Designing a minibinder for a bacterial sigma factor

The target is an RNA polymerase sigma factor from Bacteroidota, or possibly one domain of it. Sigma factors direct bacterial RNA polymerase to promoters.

Target sequence: MKRDHQRTDVENITDEMLVSRIVEVNDTYWFGILYDRYARIVYYKCLSFTKSVEEAQDLTHDIFVLLFAKLRTFKGQSRFSTWLYSFVYNFCVNHMQRNLNKYRQVFVPTEDFADETAEIEDEVILELKEDTLKKAMEEIDPADKMILLMKYQDDFSIKDISTTLQIGQSAAKMRLKRAKHRIMELYNKIN

Starting binder, a helical design of 63 residues: MEDAMEYVFRFLDMLISYVKRYGNEGEASFILKKIKKIIKSTKDPEELFEKFPEILQEFLKKQ

The two are predicted to dock like this:
Amino acid sequence: MKRDHQRTDVENITDEMLVSRIVEVNDTYWFGILYDRYARIVYYKCLSFTKSVEEAQDLTHDIFVLLFAKLRTFKGQSRFSTWLYSFVYNFCVNHMQRNLNKYRQVFVPTEDFADETAEIEDEVILELKEDTLKKAMEEIDPADKMILLMKYQDDFSIKDISTTLQIGQSAAKMRLKRAKHRIMELYNKIN
Amino acid sequence: MEDAMEYVFRFLDMLISYVKRYGNEGEASFILKKIKKIIKSTKDPEELFEKFPEILQEFLKKQ
């Protein structure tokens, strides 16, 4: 029998070993274990974009369905959690952008103008008042929200951000710089 | 065994919801008919672990 359903062994498997098993066996048992590990985390990431409990639940499940088909593309060049969160963020942003296009076009014109602005130190962002920052994050464009969450919630490197966005590292640095200025602008407007 | 079958049924629920949300009516109807046929014809419940994922992969290839 290919399947080993012993509970004790399952609890000790690393994410990377679990994913390798899922890809090899292509079944729902090992995938169910991965779901149990990450479903709550994925849900709260979705909720940060959707603001709707029902929509976040639907997105979470949509993500896991697509994840099952995409796990074989994980090559182990990063921790599995980094790869997974990149996958989740891309899905959420695509979802939000389709909804925004349904009602109106949203352009982010500041991308071309931010290269002359001063750098904002990480400590400035990390020391902001939590309640006000939450409100500013709810109003910021999904693409900027994604970059800020990757950097400050999940500790992505510039290389990780570059890979996630499929852009060069210099471009990733510029987008992070612009996102920091945008969140500060929104924060100061609310504060 | 109960926990393992729970994973199968949870995956099935997610698959059906996904197909209804992202498939057109013809695709959704075809996939649902295929799921029903597999459930009726499968004697060993452990075979279901593999069959529903195969349906998902076929659906996604069409996208």

The site is mostly helical. One stretch of the target runs from a loop at Asp27 through Phe31 and Gly32 to Tyr35 and Asp36. Another runs from Asp58 through His61, Asp62, Val65 and Leu66 to Phe68 and Ala69. The binder faces this mix of acidic and nonpolar residues with its first and third helices.

Every structure and binding effect described here is computed rather than measured. All mutations are in the binder, and each variant is built on and compared with the parent, meaning the best design so far.

1. How does Y7L/L56M compare with the parent? It is predicted to fall far short. In the parent, Tyr7 lies against the target's Tyr29 and Gly32 and hydrogen-bonds to its Asp36, while Leu56 rests on the target's Val65. Leucine offers neither ring nor hydroxyl, and methionine is more flexible than the leucine it replaces. The variant has no reliable placement on the target, so neither mutation can be singled out.

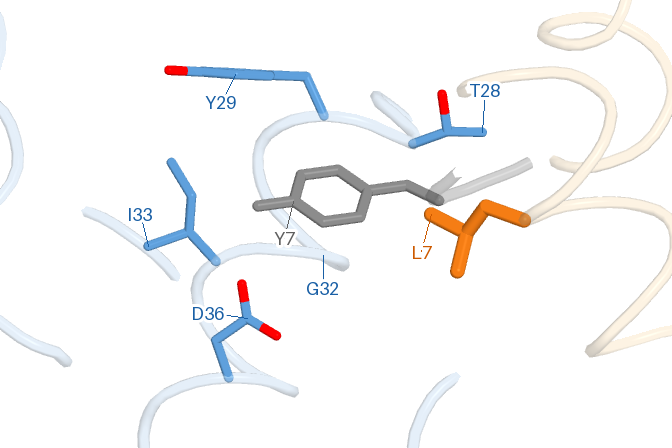
Y7L near the target's Tyr29, Gly32 and Asp36, with the old side chain gray, the new one orange and target residues blue. In every panel, a dashed line is a polar contact in that particular model; the discussion ignores those that don't recur across predictions.

2. Is binding enhanced by A4S/F49L? No, it is predicted to diminish. The binder's Ala4 has no consistent contact, while its Phe49 lies against the target's Asp27. The modelled complex becomes uncertain. Losing the broad ring could be responsible, but so could serine's weaker tendency to form a helix.

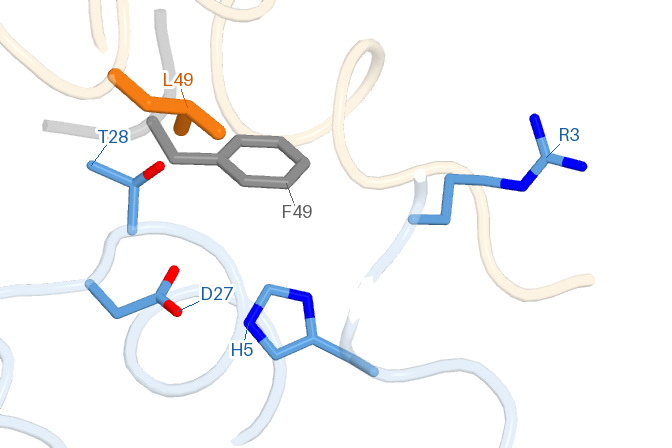
F49L beside the target's Asp27 and Thr28.

3. Is L15Y/Y18V a good or a bad idea for binding? A bad one, with a steep drop in predicted affinity. The binder's Leu15 only grazes the target's Val65, but Tyr18 spans the target's Asp62, Val65 and Leu66. No convincing complex emerges. Valine is probably too short to cover that patch, and the added tyrosine may crowd its surroundings.

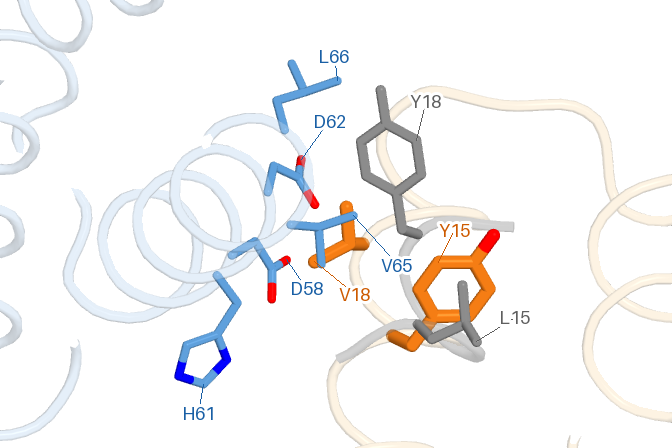
Y18V and L15Y, with the variant laid onto the parent's pose, near the target's Asp62, Val65 and Leu66.

4. Does R21E/E46G do anything to binding? Yes, it is predicted to weaken it greatly. The binder's Arg21 forms salt bridges with the target's Asp58 and Asp62, whereas Glu46 only brushes the target's Arg3. The variant finds no dependable binding position. A glutamate facing two aspartates should be repelled, and glycine may also loosen the third helix.

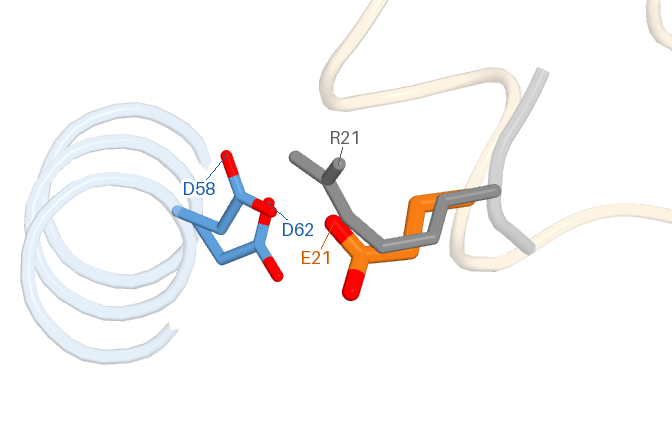
R21E, with the variant laid onto the parent's pose, beside the target's Asp58 and Asp62.

5. Is M14F/L56K positive, negative or null for affinity? Strongly negative, by prediction. The binder's Met14 fits against the target's Tyr35 and His61, and Leu56 covers the target's Val65. The variant cannot be placed with confidence. A rigid ring may not fit where methionine bends, and lysine brings a charge to a nonpolar contact.

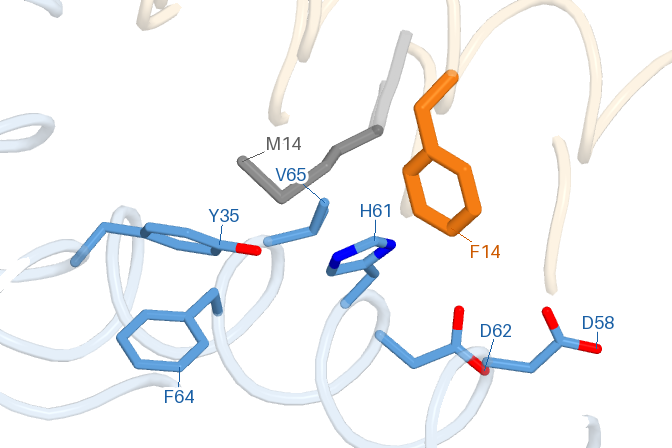
M14F, with the variant laid onto the parent's pose, near the target's Tyr35, His61 and Val65.

6. How does Y18F/P53Y measure up to the parent? It is predicted to outperform it by a wide margin, and becomes the new parent. Phe18 keeps tyrosine's contacts with the target's Asp62, Val65 and Leu66, so the hydroxyl seems dispensable. Tyr53 meets the target's Phe68, as proline did, and the binder's Glu46 gains a hydrogen bond to the backbone of the target's Thr28. Removing a proline may regularize the third helix, though the two mutations cannot be credited separately.

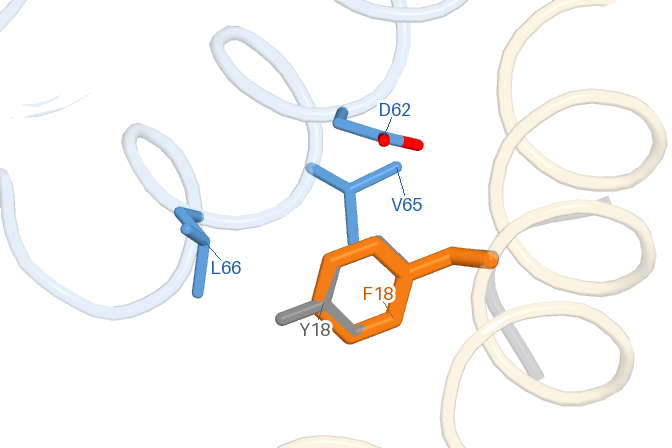
Y18F against the target's Asp62, Val65 and Leu66.

7. Does R21H/F49Y enhance binding? No, predicted binding is essentially unaltered, and the parent stays. His21 replaces arginine's salt bridges to the target's Asp58 and Asp62 with a hydrogen bond to Asp62. Tyr49 sits on the target's Thr28 and Phe68, as Phe49 does in this parent. The salt bridges therefore look replaceable by a neutral polar contact, unless the other mutation offsets their loss.

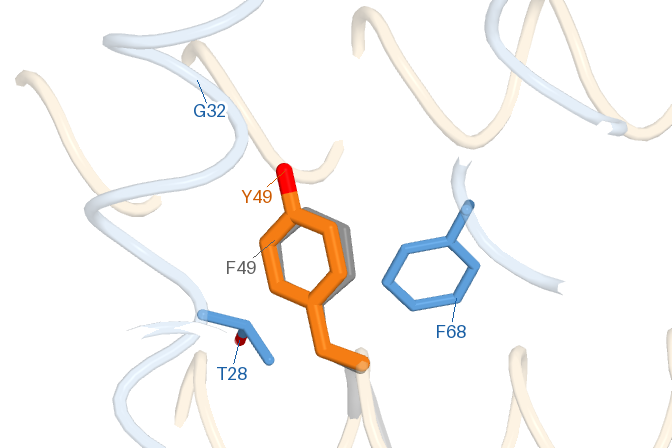
F49Y near the target's Thr28, Gly32 and Phe68.

8. Is R10K/F18L a good move or a bad one? A bad one, as predicted binding drops sharply. In the parent, Arg10 leans on the target's Tyr35 and pairs with its Asp36, while Phe18 covers the target's Asp62, Val65 and Leu66. No trustworthy arrangement is found for the variant. Lysine keeps the charge but lacks arginine's flat end group, and leucine, like valine earlier, may cover too little at position 18.

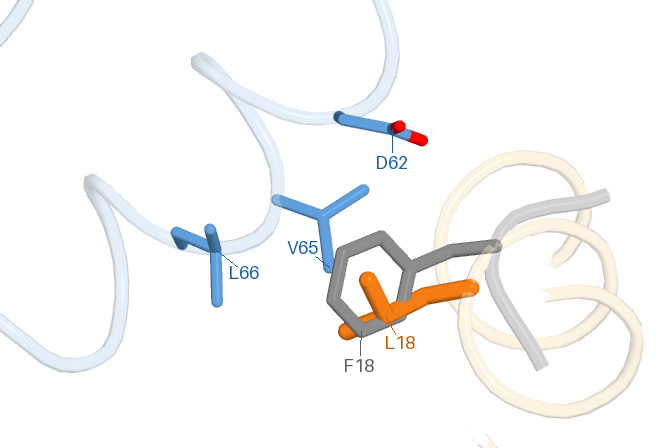
F18L beside the target's Asp62, Val65 and Leu66.

9. Does Y7F/Y53L make any difference to binding? Yes, it is predicted to strengthen it, and both mutations pass into the new parent. Phe7 gives up tyrosine's hydrogen bond to the target's Asp36 and shifts onto the target's Thr28, Phe31, Gly32 and Phe68. Leu53 keeps the contact with the target's Phe68 and adds Phe31, which the binder's Phe49 now also reaches. Some neighboring contacts are lost, but nonpolar side chains gathered around these two target rings plausibly outweigh them.

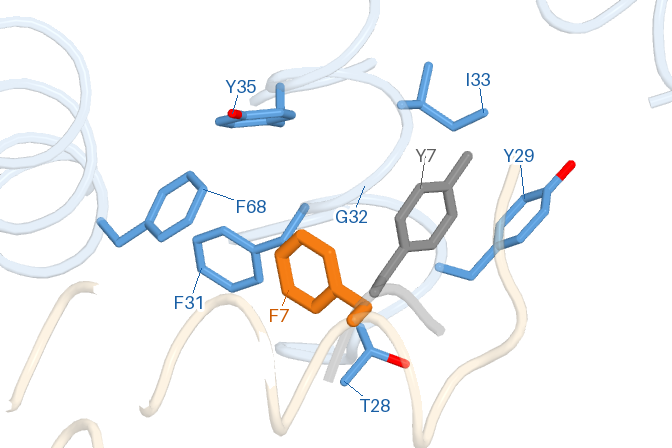
Y7F among the target's Thr28, Phe31, Gly32 and Phe68.

10. Would you rate Y22R/L53Y positive, negative or null for affinity? Null, according to the prediction, so the parent is kept. Arg22 gives up tyrosine's hydrogen bond to the target's Asp62 and touches the target's Phe91 instead. Tyr53 leaves the target's Phe31, keeps Phe68 and reaches Ala69 and Arg72. Both positions appear able to trade contacts, although opposing effects could be cancelling.

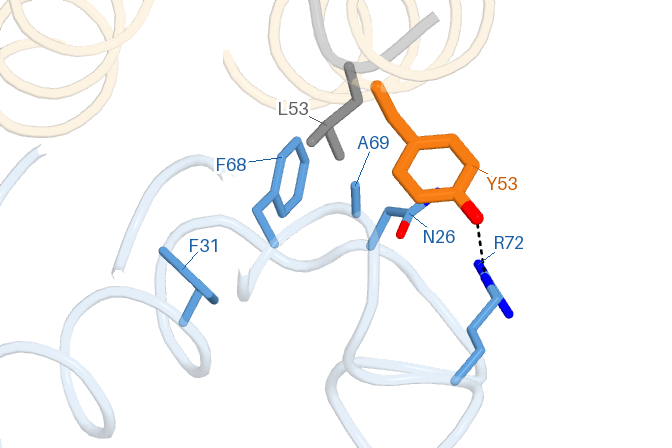
L53Y near the target's Phe31, Phe68, Ala69 and Arg72.

11. How does E46K/L53Y fare against the parent? It is predicted to underperform badly. The parent's Glu46 nestles against the target's Asp27 and Thr28, hydrogen-bonding to both the backbone and side chain of Thr28. Lys46 makes no lasting contact, and Tyr53 swaps leucine's packing on the target's Phe31 and Phe68 for a hydrogen bond to the Phe68 backbone. Since L53Y is tolerated in the previous variant, E46K is the likelier cause.

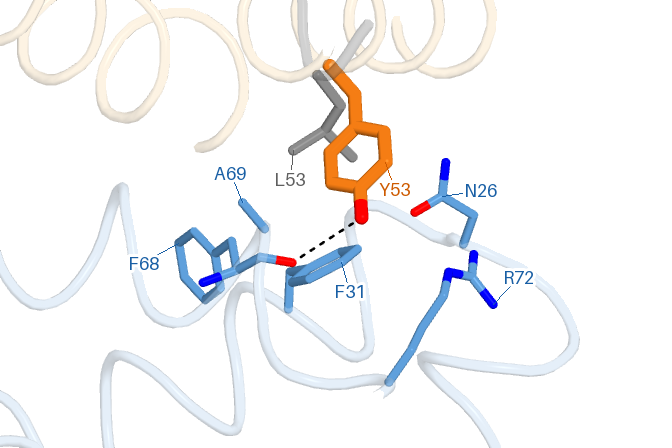
L53Y shown with the target's Asn26, Phe31, Phe68, Ala69 and Arg72.

12. Is binding improved by A4G/V8A? No, the prediction is that it declines. The binder's Ala4 and Val8 both just skim the target's Thr28. Ala8 still does, and Gly4 gains a backbone hydrogen bond to it, but the binder's Phe7 slips off the target's Thr28 and Phe68. These contacts do not clearly explain the loss; glycine may make the first helix less stable.

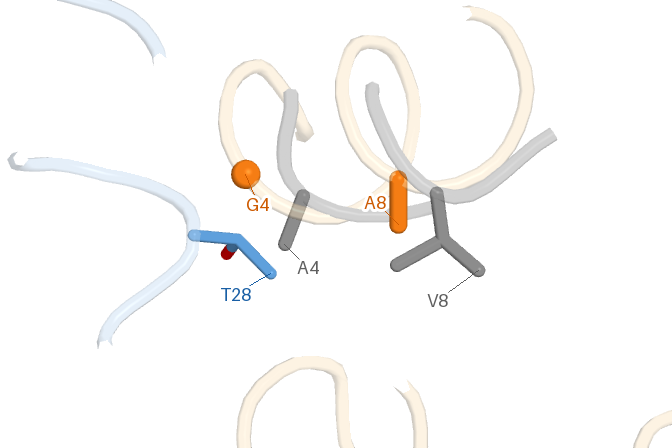
A4G and V8A next to the target's Thr28.

13. Is D3K/E46K a good or a bad idea? A bad idea, since predicted affinity falls. The binder's Asp3 has no regular partner, and Lys3 picks up a contact with the target's Tyr29. Lys46 moves to the target's Asn26, abandoning the hydrogen bonds to Thr28. Lysine's positive charge might seem suited to the target's nearby Asp27, but it cannot accept hydrogen bonds as glutamate does.

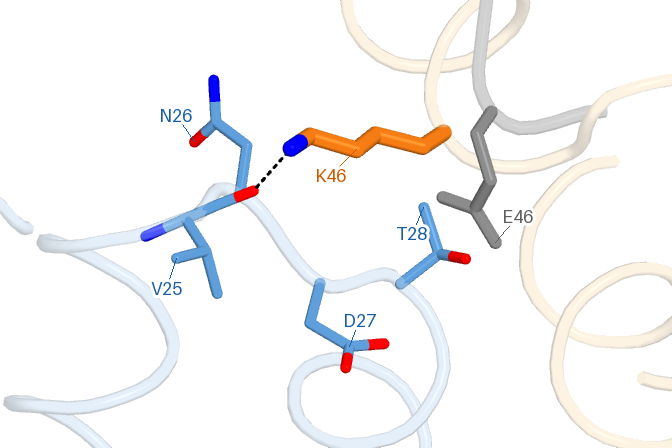
E46K near the target's Asn26, Asp27 and Thr28.

14. Does L15W/E46S affect binding at all? Yes, it weakens modelled binding considerably. Trp15 presses on the target's Val65, which leucine only grazes. Ser46 makes just glancing contact with the target's Asn26, Asp27 and Thr28, and is probably too short to reproduce glutamate's hydrogen bonds. The binder's Phe7 also loses the target's Thr28 and Phe68, so a bulky tryptophan may be disturbing the fit too.

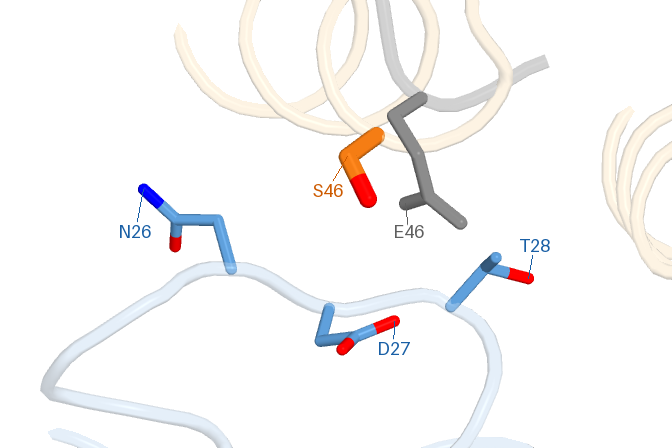
E46S beside the target's Asn26, Asp27 and Thr28.

15. Does F7Y/Q57L count as positive, negative or null for affinity? Heavily negative, the prediction says. Tyr7 regains its hydrogen bond to the target's Asp36 but leaves the target's Thr28, Phe31 and Phe68. Leu57, like glutamine, scarcely reaches the target's Ala69. That points to position 7 without proving it: the hydroxyl seems to draw the ring away from a better, nonpolar seat.

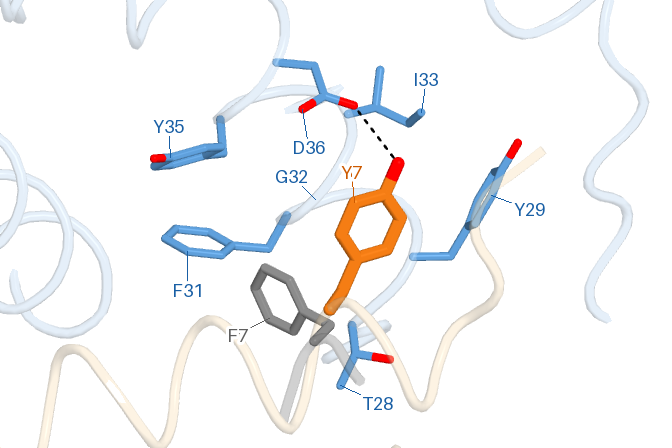
F7Y among the target's Tyr29, Phe31, Gly32 and Asp36.

16. How does M14W/E46L stand relative to the parent? It is expected to do far worse. The parent's Met14 lies against the target's Tyr35 and His61, and its Glu46 holds the target's Thr28. The variant has no well-defined position on the target. Tryptophan, like phenylalanine before it, may be too bulky at position 14, and leucine cannot make glutamate's hydrogen bonds.

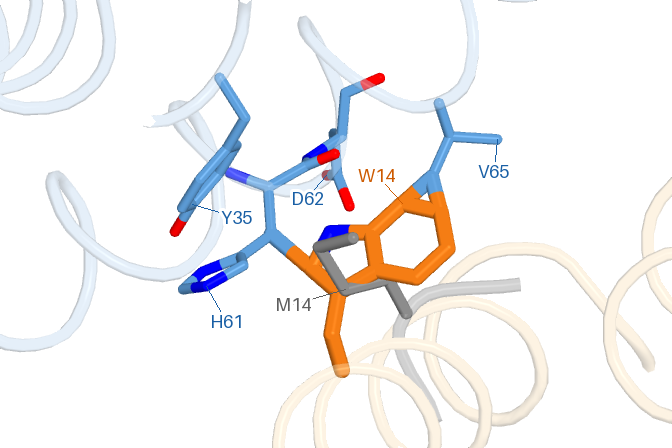
M14W near the target's Tyr35, His61, Asp62 and Val65.

17. Does F7T/L53Y strengthen binding? No, computed binding is diminished. Thr7 keeps only the target's Thr28, losing Phe31, Gly32 and Phe68. Tyr53 touches the target's Phe68 and Arg72 but not Phe31. Given that L53Y can be tolerated, the missing ring at position 7 is the more probable cause.

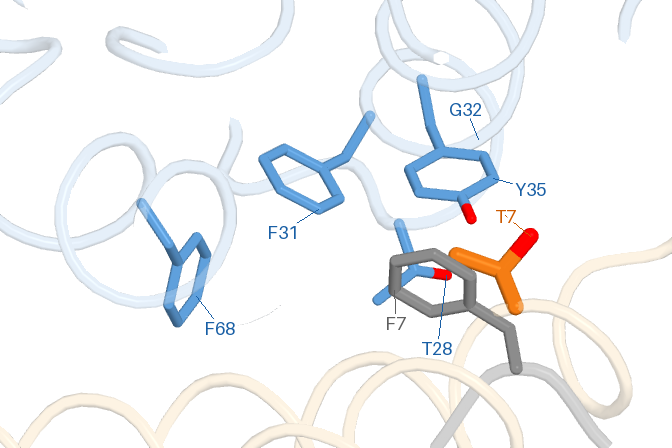
F7T near the target's Thr28, Phe31, Gly32 and Phe68.

18. Is M1F/L56Q a good or a bad change for binding? A bad one, with a large predicted drop. The binder's Met1 touches the target's Ile33, whereas Phe1 moves to the target's Gly32 and Asp36. Leu56 covers the target's Val65 and Ala69; Gln56 stays on Val65 and hydrogen-bonds to its backbone, but loses Ala69. A polar group may be a poor trade on this nonpolar patch, though the first residue could share the blame.

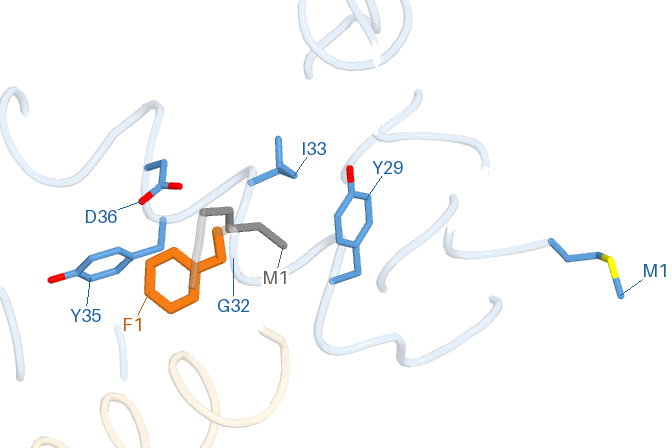
M1F near the target's Gly32, Ile33 and Asp36.

The best design overall comes from variant 9. It differs from the start by Y7F/Y18F/P53L, is predicted to bind far better, and has a confidently modelled interface.

Final sequence: MEDAMEFVFRFLDMLISFVKRYGNEGEASFILKKIKKIIKSTKDPEELFEKFLEILQEFLKKQ

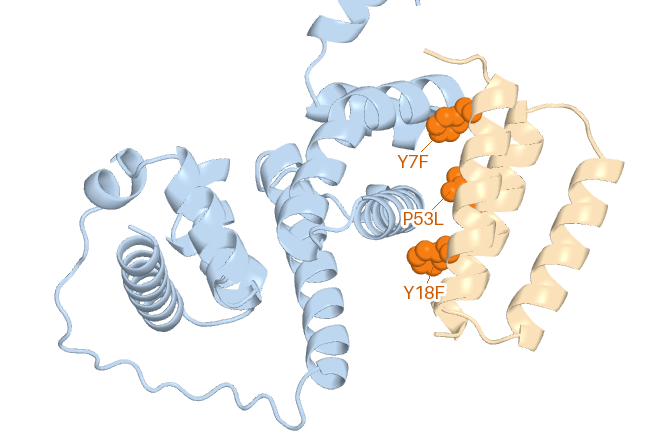
The whole final complex, with the target pale blue, the binder pale orange and the side chains that differ from the start as orange spheres.

What does this target want from a binder? Because the mutations come in pairs, preferences at single positions are inferences. The predictions favor a nonpolar center, with the binder's Phe7, Phe11, Phe49 and Leu53 gathered on the target's Phe31 and Phe68. Position 7 does best with phenylalanine, while 49 and 53 can accept tyrosine. They also favor phenylalanine at 18 over the target's Val65 and Leu66, flexible methionine at 14 against its Tyr35 and His61, and leucine at 56 on its Val65 and Ala69.

Around that center, the predictions favor the binder's Glu46 for hydrogen bonds to the target's Thr28, Arg10 against the target's Tyr35, and arginine or histidine at 21 facing the target's Asp62. They argue against an acid at 21, large rings at 14, smaller aliphatic residues at 18, polar residues at 56, glycine within the helices and replacing Glu46. A new hydrogen bond does not reliably improve predicted binding, particularly when it costs nonpolar packing.